Interviewer: The target is an R3H domain-containing protein, with this sequence: MDPKLLELGKGFLTELLRLAGEALTVEGYWEEDGLYLNLVGRPRRLPEEETQFRADLTRLVRLHLQRWVKRPPPVVVDLNGRWAARRRSLVELAREAAQRAMEEKHPIKLDPMPPDERRVIHLALAEFPGVRTYSVGQGPGRRVVIEPLG

The starting minibinder is: DDDDDDDDDDDDDDEQRKEMIRVLGKVFGRIIAFQIKIIRELLRNGKDEEAKKEFKEVIKFIKNMKKYLFEILKEAIEESAKRR

Designer: All structures and binding effects here are computed predictions, with no experimental measurement behind them.

Interviewer: Do the binder mutations Gln16Tyr, Arg30Gln and Asn64Leu make the association less stable?

Designer: No, predicted stability is about the same, so the starting design remains the baseline. Gln30 trades a salt bridge with target Asp56 for a hydrogen bond. Leu64 loses a hydrogen bond to the backbone of target Leu19, while Tyr16 gains one to that of target Leu63, so the effects may cancel.

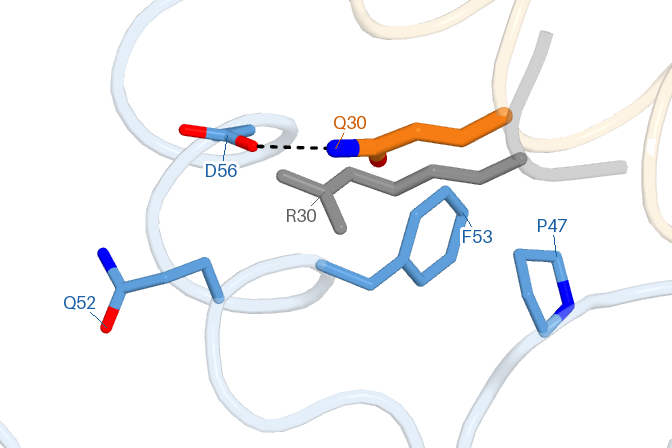
Arg30Gln near target Phe53 and Asp56, with the old side chain gray, the new one orange and target residues blue. Only one of the repeated predictions is pictured each time, with dashes for its possible hydrogen bonds; the text goes by what most predictions agree on, which may be fewer bonds.

Interviewer: Do Phe28Asn, Phe34Leu and Asn64Met compromise recognition of the target?

Designer: Yes, predicted recognition suffers severely, and the binder cannot be placed reliably. In the baseline, Phe28 rests against target Leu16, and Phe34 against target Arg45, Leu46 and Pro47. Removing both rings from the first helix plausibly costs hydrophobic packing, though no single mutation can be blamed.

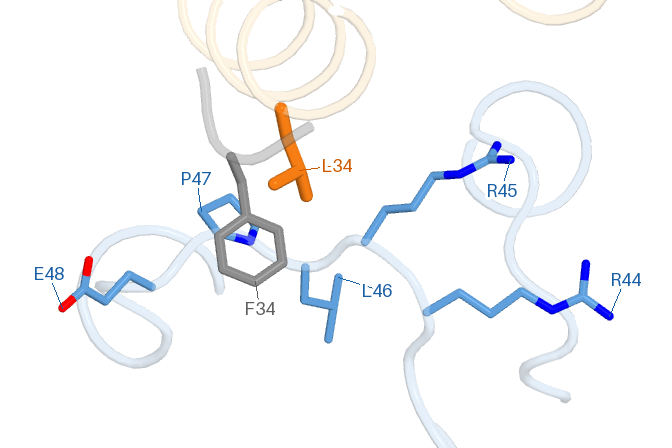
Phe34Leu beside target Arg45, Leu46 and Pro47.

Interviewer: With Leu24Ile, Ile31Leu and Phe34Asp, would you call the binder stronger or weaker?

Designer: Much weaker in the prediction, again without a trustworthy bound structure. Leu24 normally meets target Leu60, and Ile31 meets target Leu46 and Phe53. Reshaping both while putting a charge in place of Phe34 probably disrupts this nonpolar face.

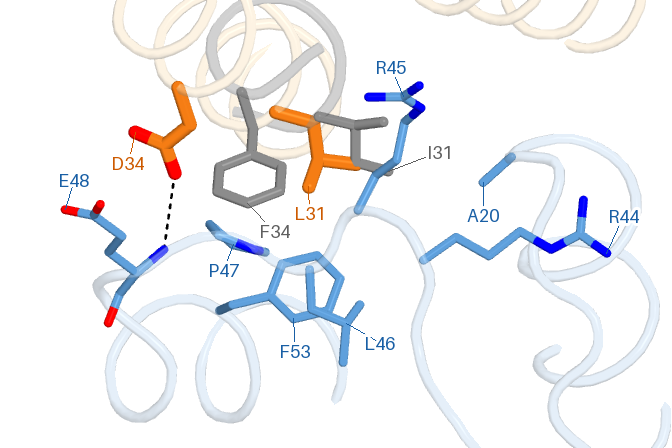
Ile31Leu and Phe34Asp near target Arg45, Leu46 and Phe53.

Interviewer: Does Asp2Glu make the association less stable?

Designer: No, computed stability hardly changes. Both acids sit in the binder's N-terminal tail without lasting target contact.

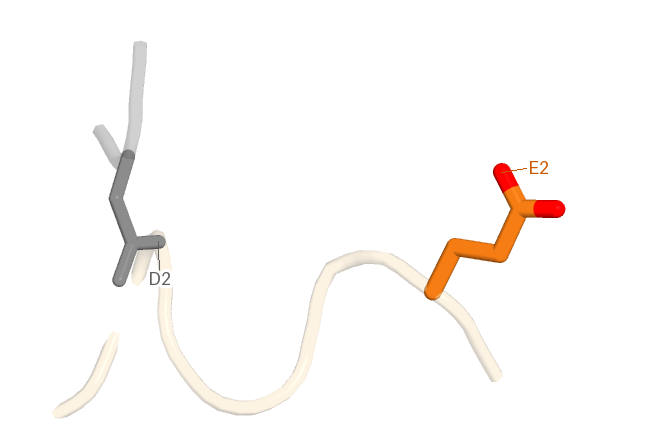
Asp2Glu, with the old binder overlaid on the new pose and no target residue close enough to draw.

Interviewer: Does Gln16Lys compromise recognition?

Designer: No, modelled recognition is essentially unaffected. Gln16 lies against target Gln66, whereas lysine only grazes target Leu63 and Gln66, suggesting that the original contact contributes little.

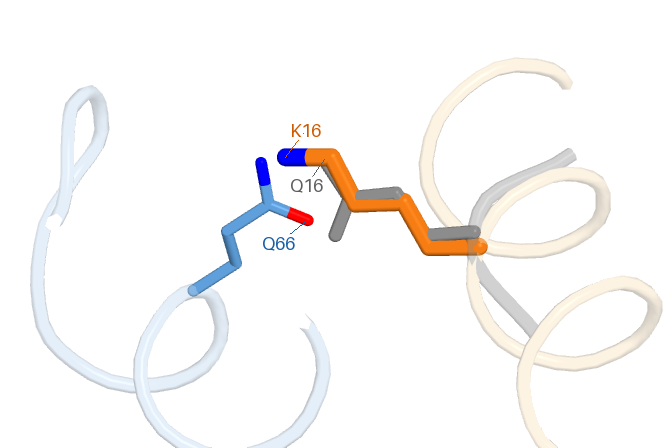
Gln16Lys beside target Gln66.

Interviewer: Would Arg30Ile, Phe34Tyr and Asn64Tyr give a stronger or weaker binder?

Designer: Weaker, by prediction. Tyr34 keeps the old ring's partners, but Ile30 loses the salt bridge to target Asp56, and Tyr64 the hydrogen bond to the backbone of target Leu19. Their new packing against target Pro47 and Glu15, respectively, apparently fails to compensate, although the added hydroxyl on Tyr34 could also be responsible.

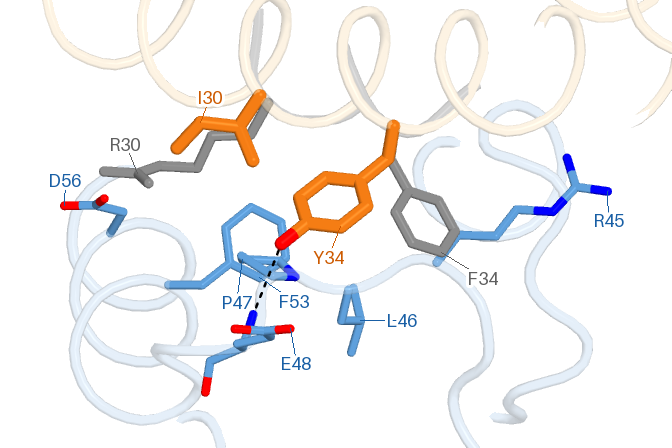
Phe34Tyr and Arg30Ile near target Pro47, Phe53 and Asp56, with the old binder overlaid on the new pose.

Interviewer: Do Asp5Ala, Arg17Trp and Met20Tyr make the association less stable?

Designer: No, it is predicted to become more stable, and all three enter the baseline. Met20 touches target Phe12, Leu63 and His64; Tyr20 lies against target Leu60, Leu63, His64 and Arg67 and hydrogen-bonds to that histidine. Trp17 reaches target Arg67, where Arg17 has no steady partner, while position 5 stays unengaged. The aromatic rings plausibly cover this target helix better, but their contributions cannot be separated.

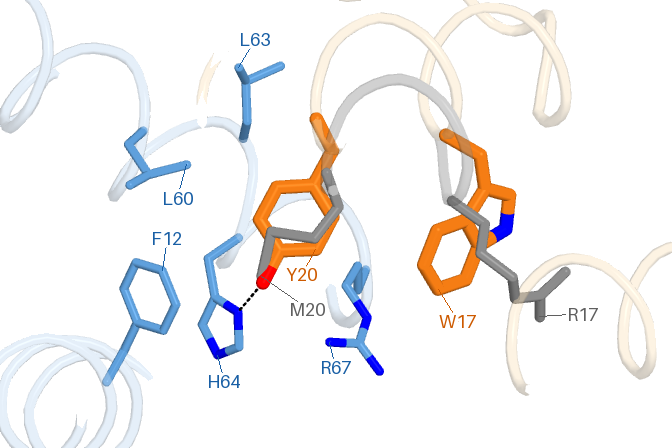
Met20Tyr and Arg17Trp near target Leu63, His64 and Arg67.

Interviewer: Do Gln16Glu, Glu19Pro and Tyr20Glu compromise recognition?

Designer: No, predicted recognition is comparable, and the baseline stays. Pro19 gives up the salt bridge to target Arg59, and Trp17 leaves target Arg67. However, Glu20 pairs with that same Arg67 and still hydrogen-bonds to target His64, which may offset the losses.

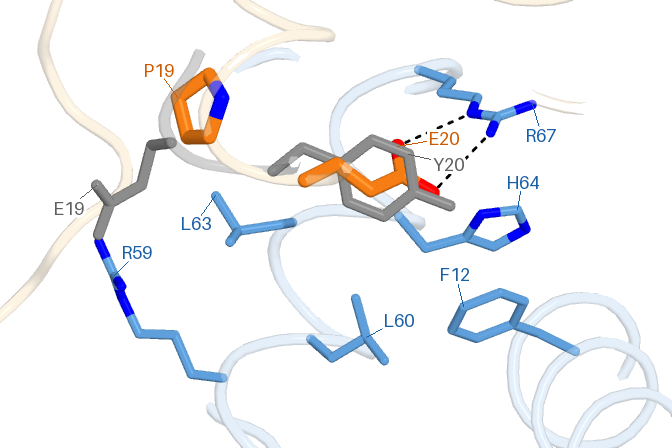
Tyr20Glu and Glu19Pro near target Arg59, His64 and Arg67.

Interviewer: With Phe61Ile, is the binder stronger or weaker?

Designer: Stronger, as modelled, so it joins the baseline. On the second helix, Phe61 contacts target Leu19 and Ala20. Isoleucine keeps only the alanine contact, and binder Phe28 now reaches target Leu19. A smaller side chain may let its neighbours settle more closely. Binder Asp7 also gains a salt bridge to target Arg59.

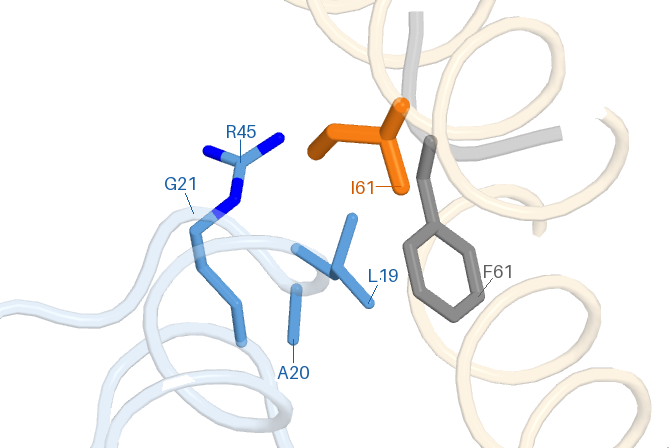
Phe61Ile beside target Leu19 and Ala20.

Interviewer: Do Glu19Gln, Arg30Gly and Phe34Val make the association less stable?

Designer: Yes, computed stability falls. Positions 19 and 30 lose their salt bridges to target Arg59 and Asp56, and both Val34 and binder Ile31 lose touch with target Leu46. Glycine may also loosen the helix, so several causes are possible.

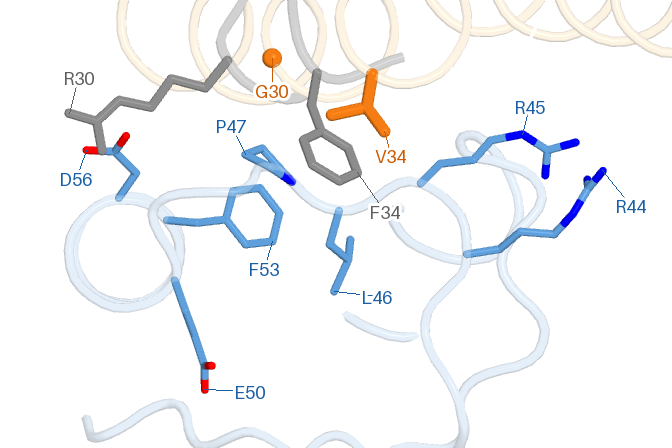
Phe34Val and Arg30Gly near target Leu46, Pro47 and Asp56.

Interviewer: Do Leu24Met, Glu57Ala and Asn64Leu compromise recognition?

Designer: Yes, recognition is predicted to suffer. Met24 only brushes target Leu60, where leucine sits snugly, and Ala57 loses a faint contact with target Arg45. Leu64 adds packing against target Glu15 and Leu19. A poorer fit at position 24 is plausible, but this round does not isolate it.

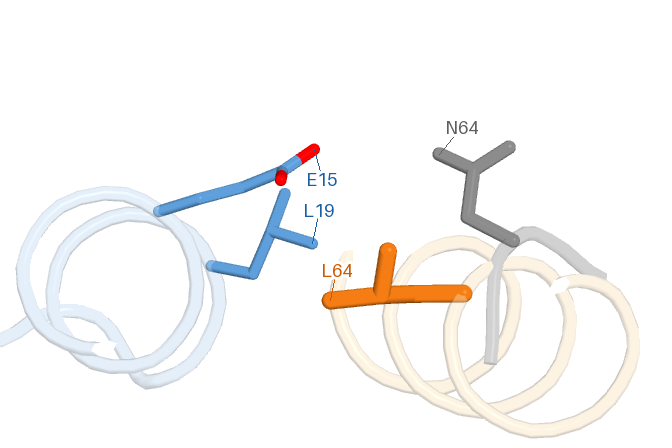
Asn64Leu near target Glu15 and Leu19, with the old binder overlaid on the new pose.

Interviewer: Would Val23Thr, Ile38Val and Ile61Val make a stronger or weaker binder?

Designer: Neither; expected binding is comparable. Threonine, shaped much like valine, still meets target Leu60 and Leu63, and Val61 still meets target Ala20. Shortening Ile38 removes only glancing contacts with target Arg44 and Arg45.

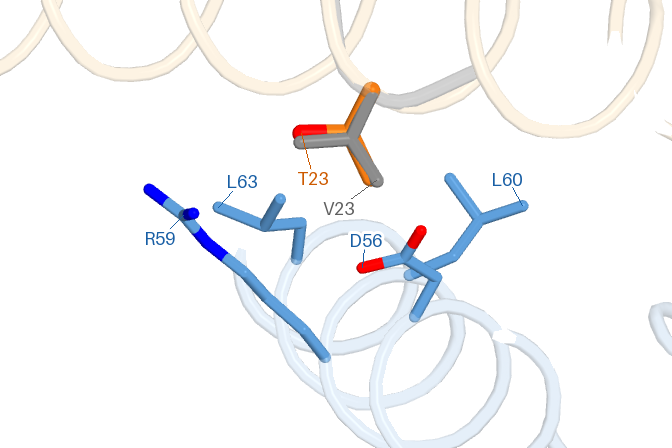
Val23Thr beside target Leu60 and Leu63.

Interviewer: Does Arg30Ser make the association less stable?

Designer: No, modelled stability is about the same. Serine gives up packing against target Gln52 and the salt bridge to target Asp56, merely skimming target Pro47 and Phe53. That bridge seems dispensable, perhaps because binder Lys26 also pairs with the aspartate.

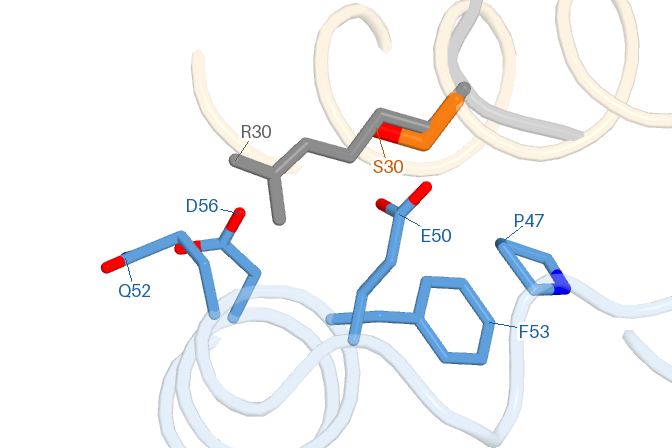
Arg30Ser near target Gln52, Phe53 and Asp56.

Interviewer: Does Ile61Asn compromise recognition?

Designer: No, it holds steady in the prediction. Asparagine keeps the contact with target Ala20 and adds a hydrogen bond to its backbone. Modest size may matter more here than hydrophobicity. The baseline keeps isoleucine.

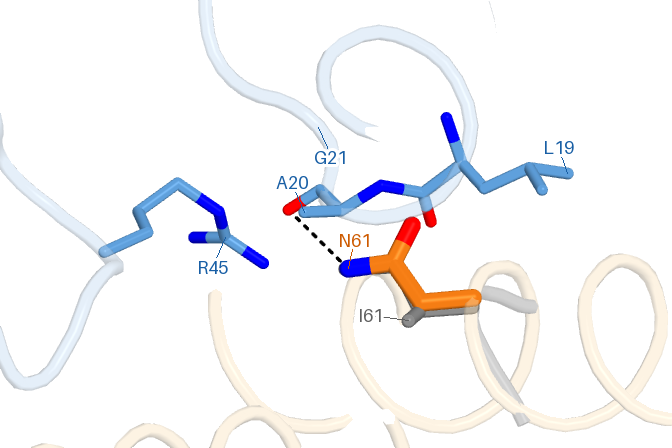
Ile61Asn beside target Ala20 and Gly21.

Interviewer: With Asp10Asn, Val23Ile and Glu57Ser, would you call the binder stronger or weaker?

Designer: Neither, by prediction. Ile23 adds target Arg59 to its contacts with target Leu60 and Leu63, without evident benefit. Position 10 stays free of steady contacts, and position 57 remains at the fringe of target Arg45.

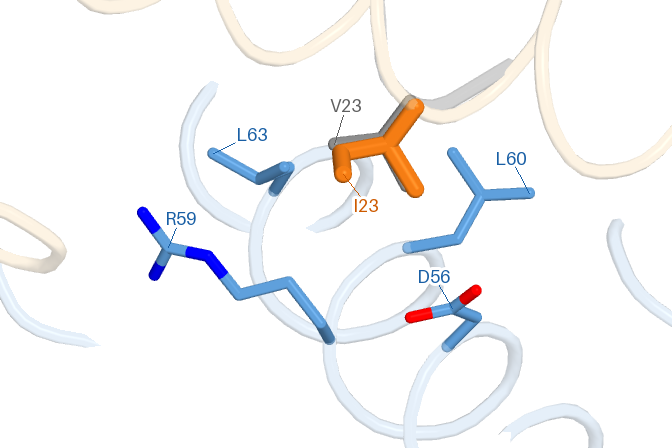
Val23Ile near target Arg59, Leu60 and Leu63.

Interviewer: Does Phe34Leu alone make the association less stable?

Designer: Yes, predicted stability drops. Leucine still touches target Arg45, Leu46 and Pro47, but a broad, flat ring probably covers that loop better. Elsewhere, binder Gln35 loses its hydrogen bond to the backbone of target Ala20, and binder Tyr20 its packing against target Arg67.

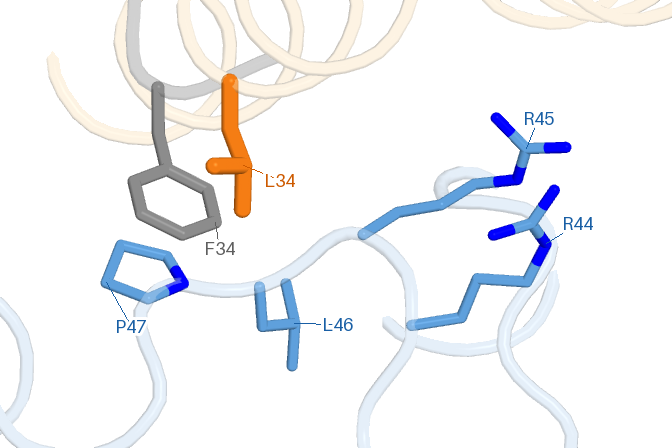
Phe34Leu beside target Arg44, Arg45, Leu46 and Pro47.

Interviewer: Does Gln16Lys compromise recognition on the current baseline?

Designer: No, computed recognition is much the same. Glutamine grazes target Gln66 and Lys70, and lysine only the latter. The bridge from binder Asp7 to target Arg59 disappears, as in several other neutral rounds, so it probably matters little.

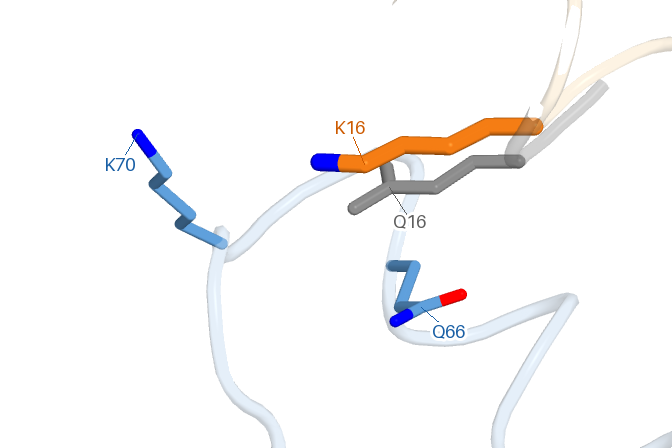
Gln16Lys near target Gln66 and Lys70.

Interviewer: Which design comes out best overall?

Designer: The baseline carrying Asp5Ala, Arg17Trp, Met20Tyr and Phe61Ile, which is predicted to bind better than the start and has a confidently modelled interface: DDDDADDDDDDDDDEQWKEYIRVLGKVFGRIIAFQIKIIRELLRNGKDEEAKKEFKEVIKIIKNMKKYLFEILKEAIEESAKRR

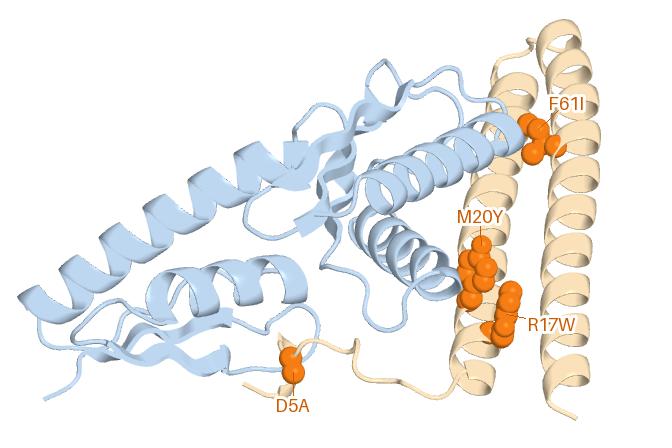
The final complex, with the target pale blue, the binder pale orange and side chains that differ from the start as orange spheres.

Interviewer: What does this target want from a binder?

Designer: The predictions favor a nonpolar face on the first helix, with binder Val23, Leu24, Val27, Phe28 and Ile31 covering target Leu16, Leu19, Leu46, Phe53, Leu60 and Leu63. Phenylalanine at binder position 34, against the target's Arg45 to Pro47 loop, is the clearest preference. At position 61, a compact side chain beside target Ala20 does better than phenylalanine.

They also favor Trp17 and Tyr20 together near target His64 and Arg67, though glutamate at 20 holds up in one combination, hinting that a polar partner for those residues is useful. Binder positions 16 and 30 are tolerant, and 23 accepts similarly branched residues. The acidic tail reaches target arginines in the final model, but no round shows that it helps.

The main things to avoid are replacing Phe34 and restoring the ring at 61. Changes to Leu24, Phe28 or Ile31 also look risky, although that evidence comes only from combined mutations.